# How a nanobody's loops meet SecA

The starting design was a 126-residue nanobody modelled against preprotein translocase subunit SecA from Legionellaceae, possibly just one domain of it. All structures and outcomes here were computed rather than measured, with each mutation's effect inferred from the predicted interface.

Target sequence: MNDELDSKKMNEMDILRLFYDEMVAQGVTREQVFLSIEEEAAAKLSQKIKAPVSVEDAQKLADICIANEWLERTTADPNYKYLSLTENGLQIVLVNQYT

Starting nanobody: EVQLVESGGGLVQPGGSLRLSCAASGRISSFYIMAWYRQAPGKGRELVAGILSSGSTDYADSVKGRFTISRDNAKNTLYLQMNSLRPEDTAVYYCVATNRVIIGFSFDDPEFYEYWGQGTLVTVSS

Predicted starting complex, target first:
Amino acid sequence: MNDELDSKKMNEMDILRLFYDEMVAQGVTREQVFLSIEEEAAAKLSQKIKAPVSVEDAQKLADICIANEWLERTTADPNYKYLSLTENGLQIVLVNQYT
Amino acid sequence: EVQLVESGGGLVQPGGSLRLSCAASGRISSFYIMAWYRQAPGKGRELVAGILSSGSTDYADSVKGRFTISRDNAKNTLYLQMNSLRPEDTAVYYCVATNRVIIGFSFDDPEFYEYWGQGTLVTVSS
């Protein structure tokens, strides 16, 4: 049975939750989890929010997270590979999860 | 410190088979991804096969149906079964691994792998 989509537009919290969900699933710390925004990551987001997600949309949200210092780049070249969750980013997810 | 040591390389005729092994000094169950890479003379390193901690696998198109990656956590060993070998499979084969968990991962990104073995030579020639 389909629930009617009263879905929120995808936002930057959906990006941060990918990290947290993977930390829990793998039993690892934030320093061990990275995000590379290519087709597979966009597909995971699409399934979580029940709406199409393009790589470009996910990259725009990652830019917001980087600007807020919730994510950081770990490579020398400016790309969307191996993005890391900062301590501030983890705190944002944890507050949002427990409100 | 993690060390990866490959074995099982050698000279084999076309159409033959070899099984490569990779022993690890740490527990292989703690690696998120393990893989086999190869490097032919005068060429770059290329992915052969990869395996996730979940057991999911992927293969380079050139080896699909001929090669099988597997691992045995109890023996702490990664394997590559190579069947129907061809002269173009001649290369040094490397065992690689990482503890890094990547959302949206690609096996075919050599920067991802923190640990590289010394390599084992496979020569396919009549």
């Amino acid at each position: 049975m389909n629930d009617e989509l009263d879905s929120k537009k995808m936002n930057e919290m959906d990006i941060l939750r990918l990290f947290y969900d993977e930390m829990v699933a793998q039993g690892v710390t934030r320093e061990q989890v990275f995000l590379s925004i290519e087709e597979e990551a966009a597909a995971k987001l699409s399934q979580k929010i029940k709406a199409p997600v393009s790589v470009e949309d996910a990259q725009k949200l990652a830019d917001i997270c980087i600007a807020n210092e919730w994510l950081e780049r770990t490579t020398a070249d400016p790309n969307y590979k191996y993005l890391s969750l900062t301590e501030n980013g983890l705190q944002i997810v944890l507050v949002n999860q427990y409100t | 410190e993690v060390q990866l040591v490959e074995s099982g390389g050698g000279l084999v005729q076309p159409g033959g088979s070899l099984r490569l092994s990779c022993a690890a000094s740490g527990r292989i169950s703690s690696f998120y991804i393990m893989a086999w890479y190869r490097q032919a003379p005068g060429k770059g390193r290329e992915l052969v096969a990869g395996i996730l901690s979940s057991g999911s696998t992927d293969y380079a198109d050139s080896v699909k149906g001929r090669f099988t990656i597997s691992r045995d956590n109890a023996k702490n060993t990664l394997y590559l079964q190579m069947n129907s070998l061809r002269p173009e499979d001649t290369a040094v084969y490397y065992c690689v691994a990482t503890n890094r968990v990547i959302i949206g991962f690609s096996f075919d990104d050599p920067e991802f792998y923190e640990y590289w073995g010394q390599g084992t030579l496979v020569t396919v020639s009549s």

Numbering is sequential along each chain, with no antibody scheme. The binder's CDR3 lay along a target strand, its V101 and I103 making backbone hydrogen bonds with target Q32, F34 and S36. Their side chains nestled between that strand and a target helix carrying L18 and E22. Binder R100 rested on target F34, while binder I102, D109 and F112 gathered around target Y82. Binder D109 also formed a salt bridge with target K81, and Y32 in CDR1 leaned on target Q26.

## The helix edge and CDR3

The first mutant changed S to N at position 53 in CDR2, where serine grazed target Q26. With this mutation, the binder was predicted to grip the target better. Asparagine still only grazed Q26, although binder F112 gained a backbone hydrogen bond to target Y82, so the local contacts offered little explanation. This became the working design.

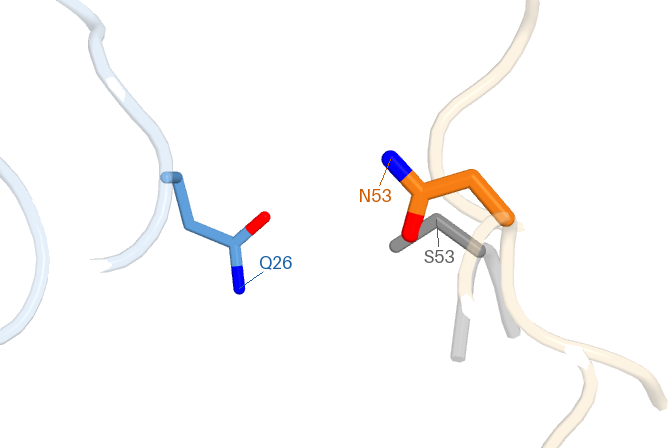
S to N at binder position 53 beside target Q26, with the old side chain gray, the new one orange and target residues blue. Only one of the repeated predictions is pictured each time, with dashes for its possible hydrogen bonds; the text counts only contacts that most of the models share.

The next mutant combined V to T at position 101 with D to Q at position 109. The valine had packed against target E22, Q26 and V33, and the aspartate had paired with target K81. The pair produced much weaker predicted binding. Binder Q109 hydrogen-bonded to target E40, but the salt bridge, position 101's packing on Q26 and a backbone bond to target S36 disappeared. Either mutation could have been responsible.

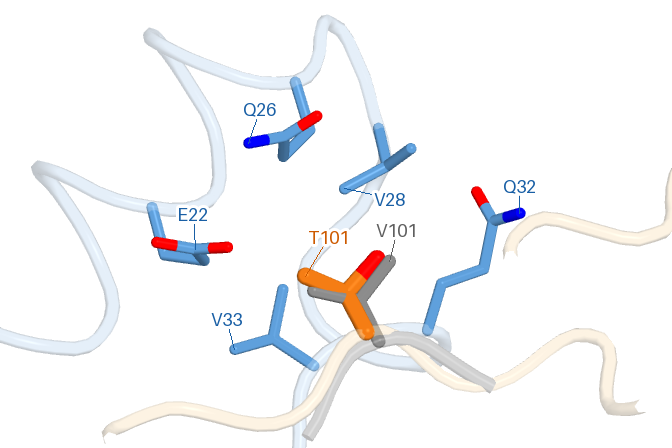
V to T at binder position 101, with target E22, Q26, V28, Q32 and V33.

N to R at position 99 came with F to D at position 112. The asparagine had no steady contact, while the phenylalanine lay against target S36 and Y82. In the modelled complex, this was a strongly affinity-enhancing change, and both mutations were carried forward. Binder D112 kept the backbone bond to Y82 and added another hydrogen bond to it. Binder R99 brushed target Q32, and binder Y32 settled back onto target Q26. Polar bonding to Y82 may have helped, though neither mutation was isolated.

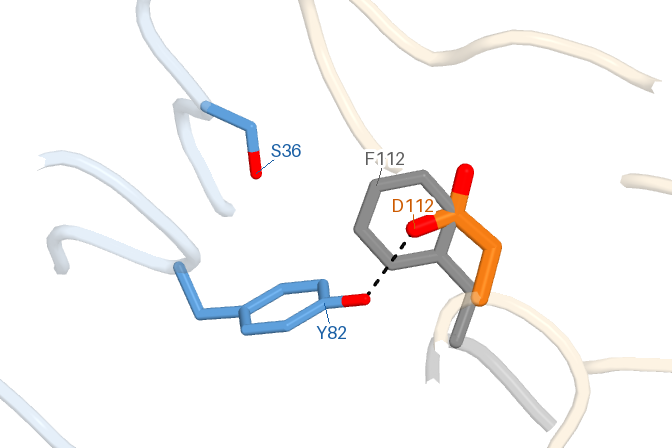
F to D at binder position 112, with target S36 and Y82.

## Along the target strand

Another mutant carried N to S at position 53, I to R at position 103 and S to R at position 106. The asparagine had by now hydrogen-bonded to target Q26, the isoleucine sat among target L18, E22, V33 and L35, and the serine had no stable partner. The computed verdict was sharply affinity-reducing. No reliable pose emerged, perhaps because arginine suited that largely greasy site poorly.

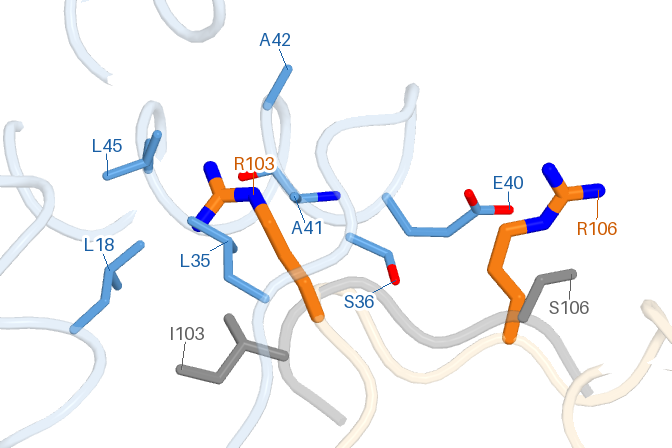
I to R at binder position 103 and S to R at position 106, laid onto the earlier pose near target L18, L35 and E40.

V to T at position 101 was then tried alone, replacing the valine against target E22, Q26 and V33. It gave a large predicted affinity loss. Threonine kept the backbone bonds but lost the V33 packing. The two residues are similar in shape, so the likely cost was putting a hydroxyl where a methyl had been.

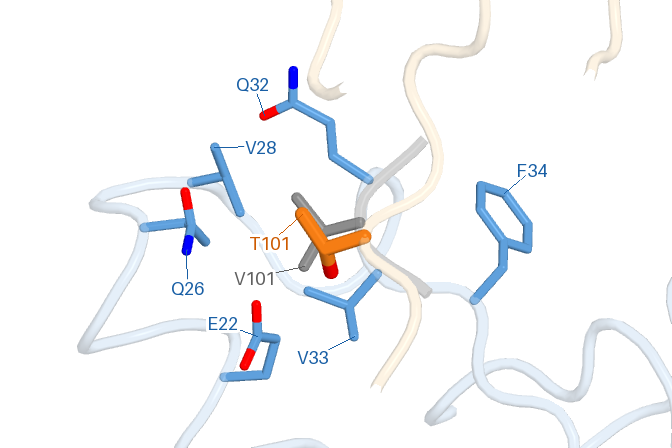
V to T at binder position 101, with target E22, Q26, V33 and F34.

Next came I to T at position 102, F to L at position 105 and D to F at position 112. The isoleucine had packed on target Y82, the aspartate had hydrogen-bonded to it, and the phenylalanine had skimmed target E40. Together they were predicted to weaken binding greatly. Binder L105 reached target S36 and Y82, but binder T102 and F112 made only glancing contacts. Losing the established hold on Y82 probably outweighed the new packing.

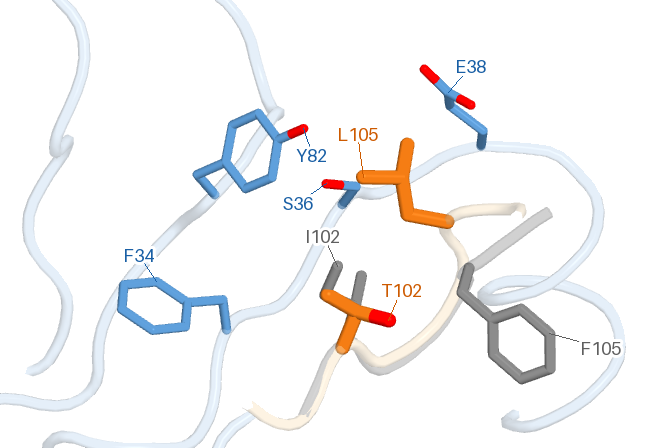
I to T at binder position 102 and F to L at position 105, with target F34, S36, E38 and Y82.

F to L at position 31, D to N at position 112 and E to D at position 114 followed. Only the aspartate had a steady partner, target Y82. With these mutations, the binder was expected to hold the target better, and all three entered the working design. N112 preserved both hydrogen bonds, binder L31 and D114 made no lasting contact, and binder I103 gained packing on target K44. Position 112 apparently needed no charge, but the source of the gain remained unclear.

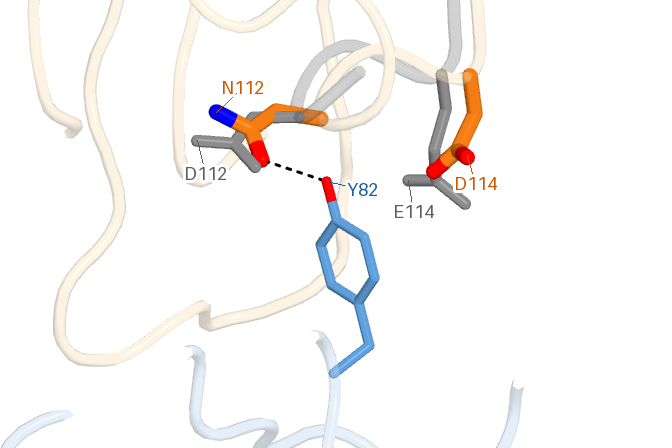
D to N at binder position 112 and E to D at position 114, with target Y82.

R to F at position 100 replaced an arginine lying across target F34 and Y82. It produced far weaker modelled binding. The ring packed on target Q32 and F34 but missed Y82, and binder E111 also stopped packing there. Arginine's reach may have helped organize the loop around that tyrosine.

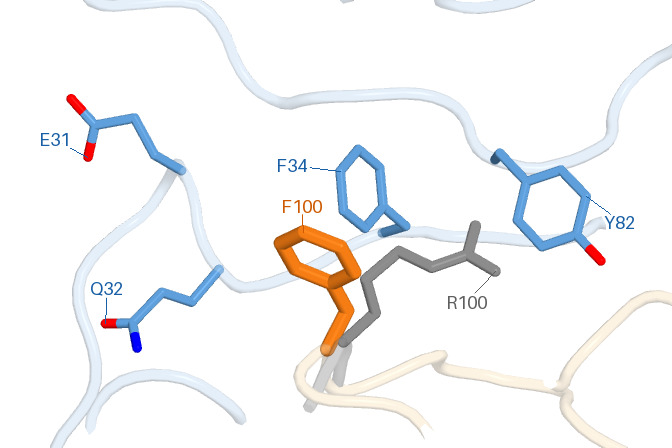
R to F at binder position 100, with target E31, Q32, F34 and Y82.

I to D at position 103 was paired with D to W at position 109. The isoleucine had occupied the patch around target L18, V33 and L35, and the aspartate had bridged to target K81. For the predicted complex, this was a severely affinity-reducing change. The binder could not be placed with confidence. Burying a carboxylate and removing a salt bridge were both plausible costs.

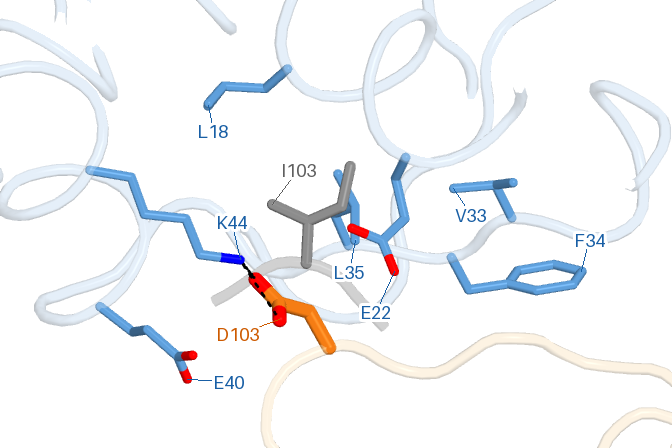
I to D at binder position 103, with target L18, E22, V33 and L35.

I to S at position 103 altered the same hydrophobic contact, alongside E to Y at position 111, whose glutamate had engaged target K81 and Y82. The prediction was strongly affinity-reducing. Serine retained only packing on target L35 and the backbone bond to target F34. Binder Y111 found no steady partner, and both salt bridges to K81 vanished. An underfilled patch and lost charge pairing probably both contributed.

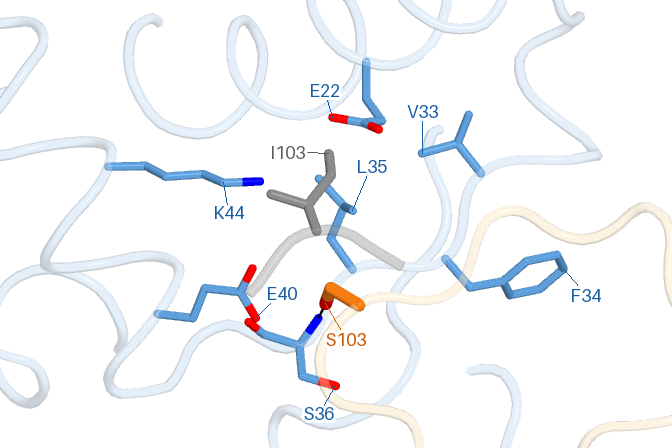
I to S at binder position 103, with target V33, F34, L35 and S36.

## Around the target's E40, F34 and Y82

F to K at position 105 replaced a ring that only brushed target E40. The result was a steep loss of predicted affinity. Lysine also just brushed E40, forming no salt bridge, so the contacts did not explain it. The phenylalanine may have supported the loop's own shape.

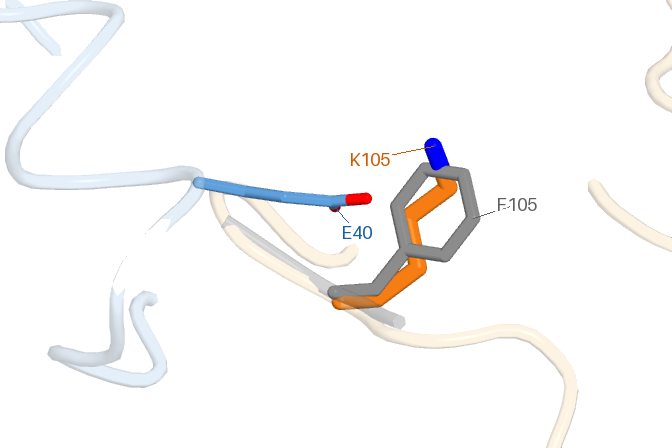
F to K at binder position 105, with target E40.

N to Q at position 53 accompanied R to L at position 100. The asparagine had bonded to target Q26, and the arginine had spanned target F34 and Y82. This mutant was predicted to weaken binding substantially. Glutamine lost the hydrogen bond, leucine reached only F34, and binder E111 again lost its Y82 packing. That fitted a need for reach at position 100, though the CDR2 mutation could also have mattered.

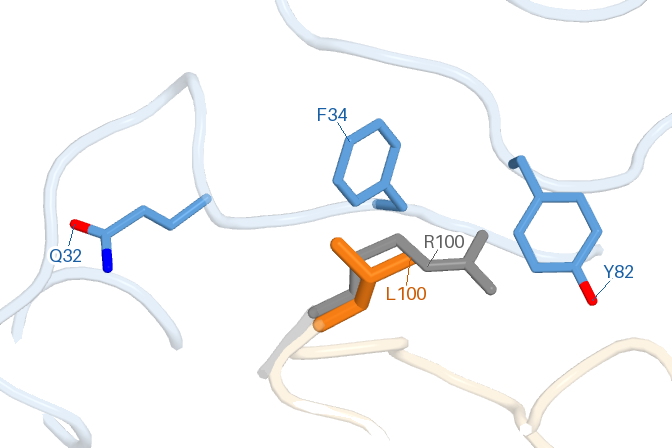
R to L at binder position 100, with target Q32, F34 and Y82.

R to F at position 100 returned with F to Y at position 105, replacing the arginine on target F34 and Y82 and the ring near target E40. With both, the binder was modelled to grip the target worse. Binder F100 again packed on target Q32 and F34, while Y105 scarcely met E40. The drop was milder than with F100 alone, suggesting some compensation by tyrosine that its contacts did not reveal.

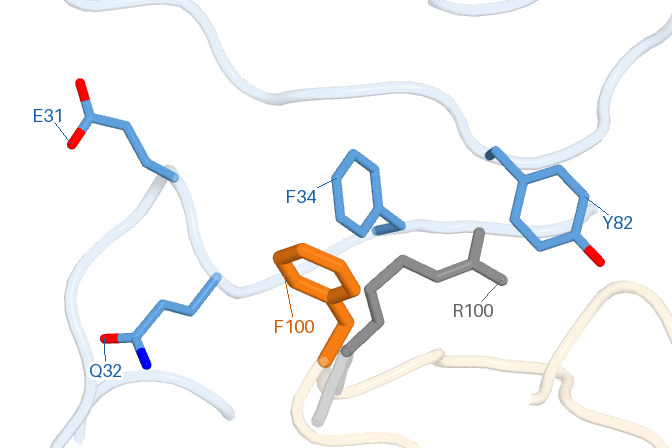
R to F at binder position 100, with target E31, Q32, F34 and Y82.

The next mutant had F to P at position 105, E to D at position 111 and N to F at position 112. The old residues had respectively skimmed target E40, engaged target K81 and Y82, and hydrogen-bonded to Y82. The combination produced much weaker computed binding. Proline still skimmed E40, aspartate had no steady contact, and phenylalanine packed on Y82 without hydrogen bonds. The shorter acid may have fallen short of K81, and proline may have constrained the loop.

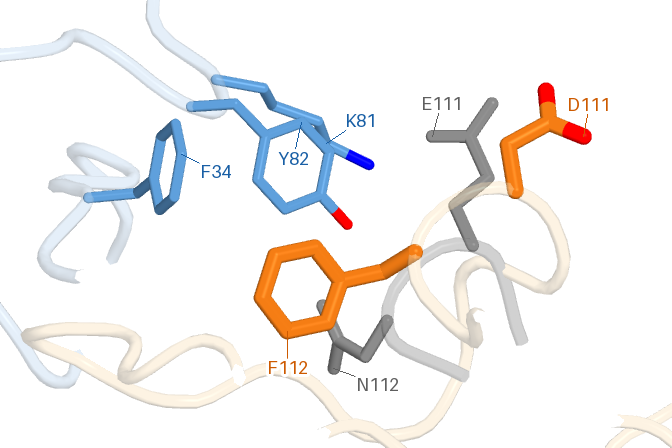
E to D at binder position 111 and N to F at position 112, with target F34, K81 and Y82.

## The hydrophobic patch and its rim

V to I at position 101, D to E at position 109 and N to Y at position 112 were tested together. The valine had touched target E22, Q26 and V33, the aspartate target K81, and the asparagine target Y82. In the model, this change greatly reduced affinity. Isoleucine added target V28, but glutamate lost the salt bridge and tyrosine traded hydrogen bonds for packing. The extra bulk apparently could not replace those polar contacts.

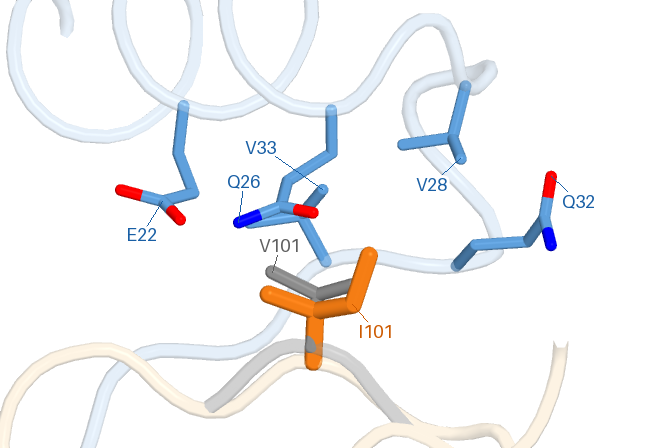
V to I at binder position 101, with target E22, Q26, V28 and V33.

T to D at position 98 came with I to L at position 103. The threonine had no regular contact, whereas the isoleucine touched target L18, E22, V33, L35 and K44. The computed call was heavily affinity-reducing. There was no trustworthy pose to inspect. Leucine's different branching might have fitted badly, or the new charge might have disturbed the base of CDR3.

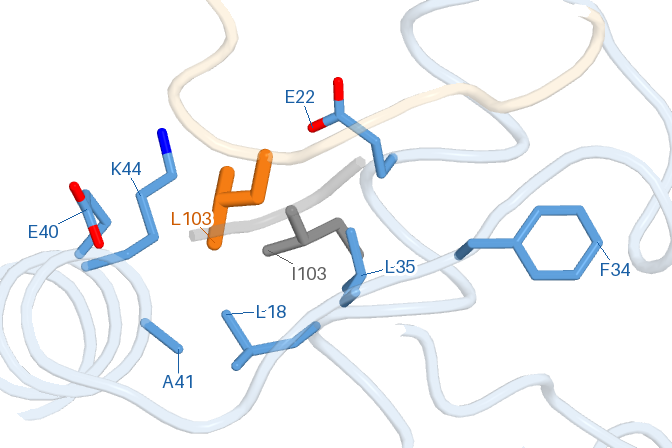
I to L at binder position 103, with target L18, E22, L35 and K44.

G to W at position 104 replaced a glycine lightly touching target S36, E40 and A41. Predicted affinity fell sharply. Tryptophan packed against target L35, E40, A41 and K44, but binder Y32 and N53 lost their hold on target Q26, and binder R100 left target Y82. Accommodating the ring probably shifted the whole binder.

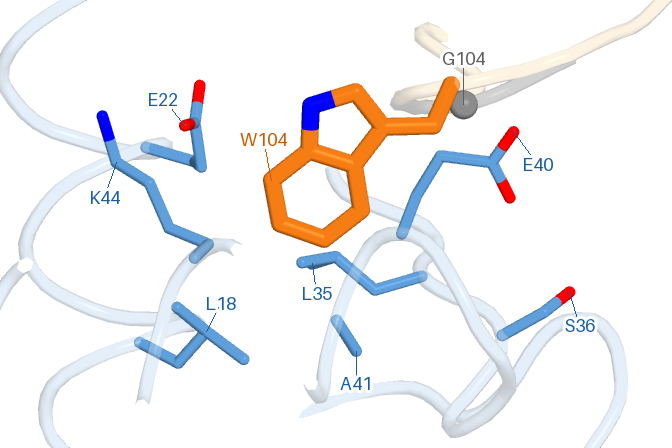
G to W at binder position 104, with the old binder laid onto the new pose near target L35, E40, A41 and K44.

## The target's K81 and Y82 loop

E to F at position 111 and N to F at position 112 replaced two residues bonded to target Y82, the glutamate also pairing with target K81. They were predicted to weaken binding by a wide margin. Both rings packed on Y82 and kept their backbone bonds, but the salt bridge and asparagine's additional hydrogen bond were gone. This suggested that the polar side chains mattered more than aromatic packing.

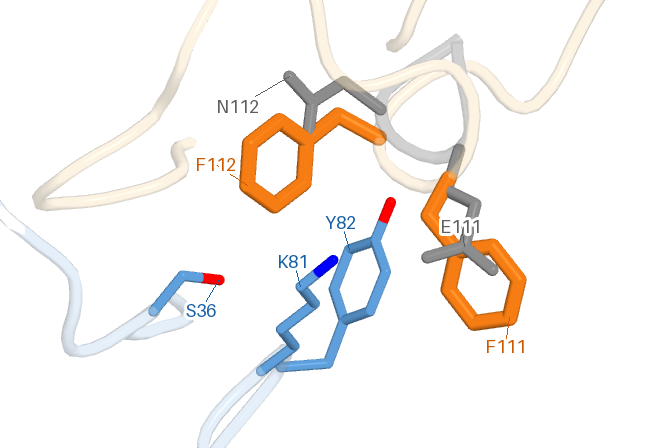
E to F at binder position 111 and N to F at position 112, with target S36, K81 and Y82.

F to I at position 105, S to D at position 106 and N to T at position 112 replaced two residues grazing target E40 and one bonded to target Y82. With these, the binder was predicted to hold the target less well. Isoleucine gained a backbone bond to E40, and threonine kept a hydrogen bond to Y82 but lost the backbone one. The new aspartate sat near the like-charged target E38, and binder E111 lost its salt bridge, so electrostatics may have contributed.

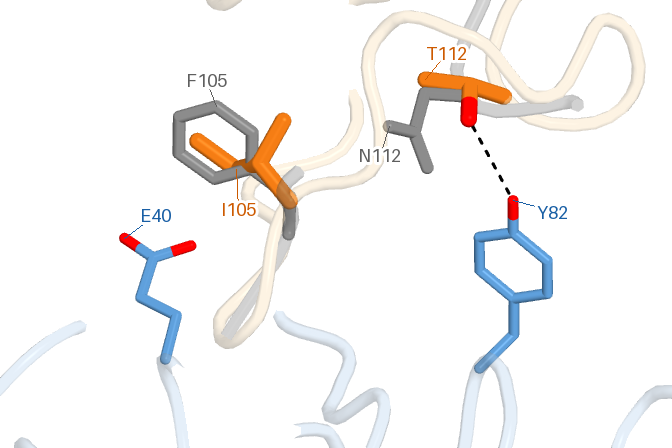
N to T at binder position 112 and F to I at position 105, with target E40 and Y82.

## What this surface favors

The best design overall was the working design carrying L31, N53, R99, N112 and D114. It had a confidently modelled interface and was predicted to bind far better than the start.

Final nanobody: EVQLVESGGGLVQPGGSLRLSCAASGRISSLYIMAWYRQAPGKGRELVAGILNSGSTDYADSVKGRFTISRDNAKNTLYLQMNSLRPEDTAVYYCVATRRVIIGFSFDDPENYDYWGQGTLVTVSS

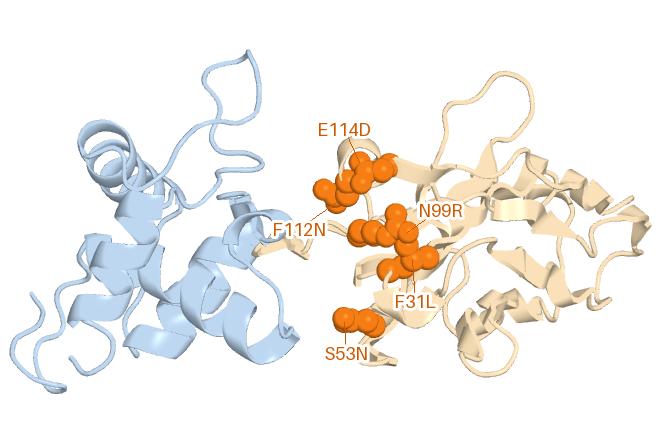
The whole final complex, with the target pale blue, the binder pale orange and side chains that differ from the start as orange spheres.

The predictions favored a CDR3 paired backbone to backbone with the target strand, with hydrophobic binder V101 and I103 tucked beside it and a small glycine at 104. Around target Y82, they favored packing from a long arginine at binder position 100 and isoleucine at 102, plus a compact hydrogen-bonding residue, asparagine or aspartate, at 112. Binder D109 and E111 supplied acids for target K81, while binder Y32 and N53 held target Q26.

The predictions disfavored threonine at binder position 101, phenylalanine at 100, tryptophan at 104 and lysine at 105, each tested alone. Combined mutants also argued, less directly, against replacing I103, altering either acid or returning an aromatic ring to 112. Added packing was repeatedly disfavored when it came at the expense of the existing contacts with target K81 and Y82.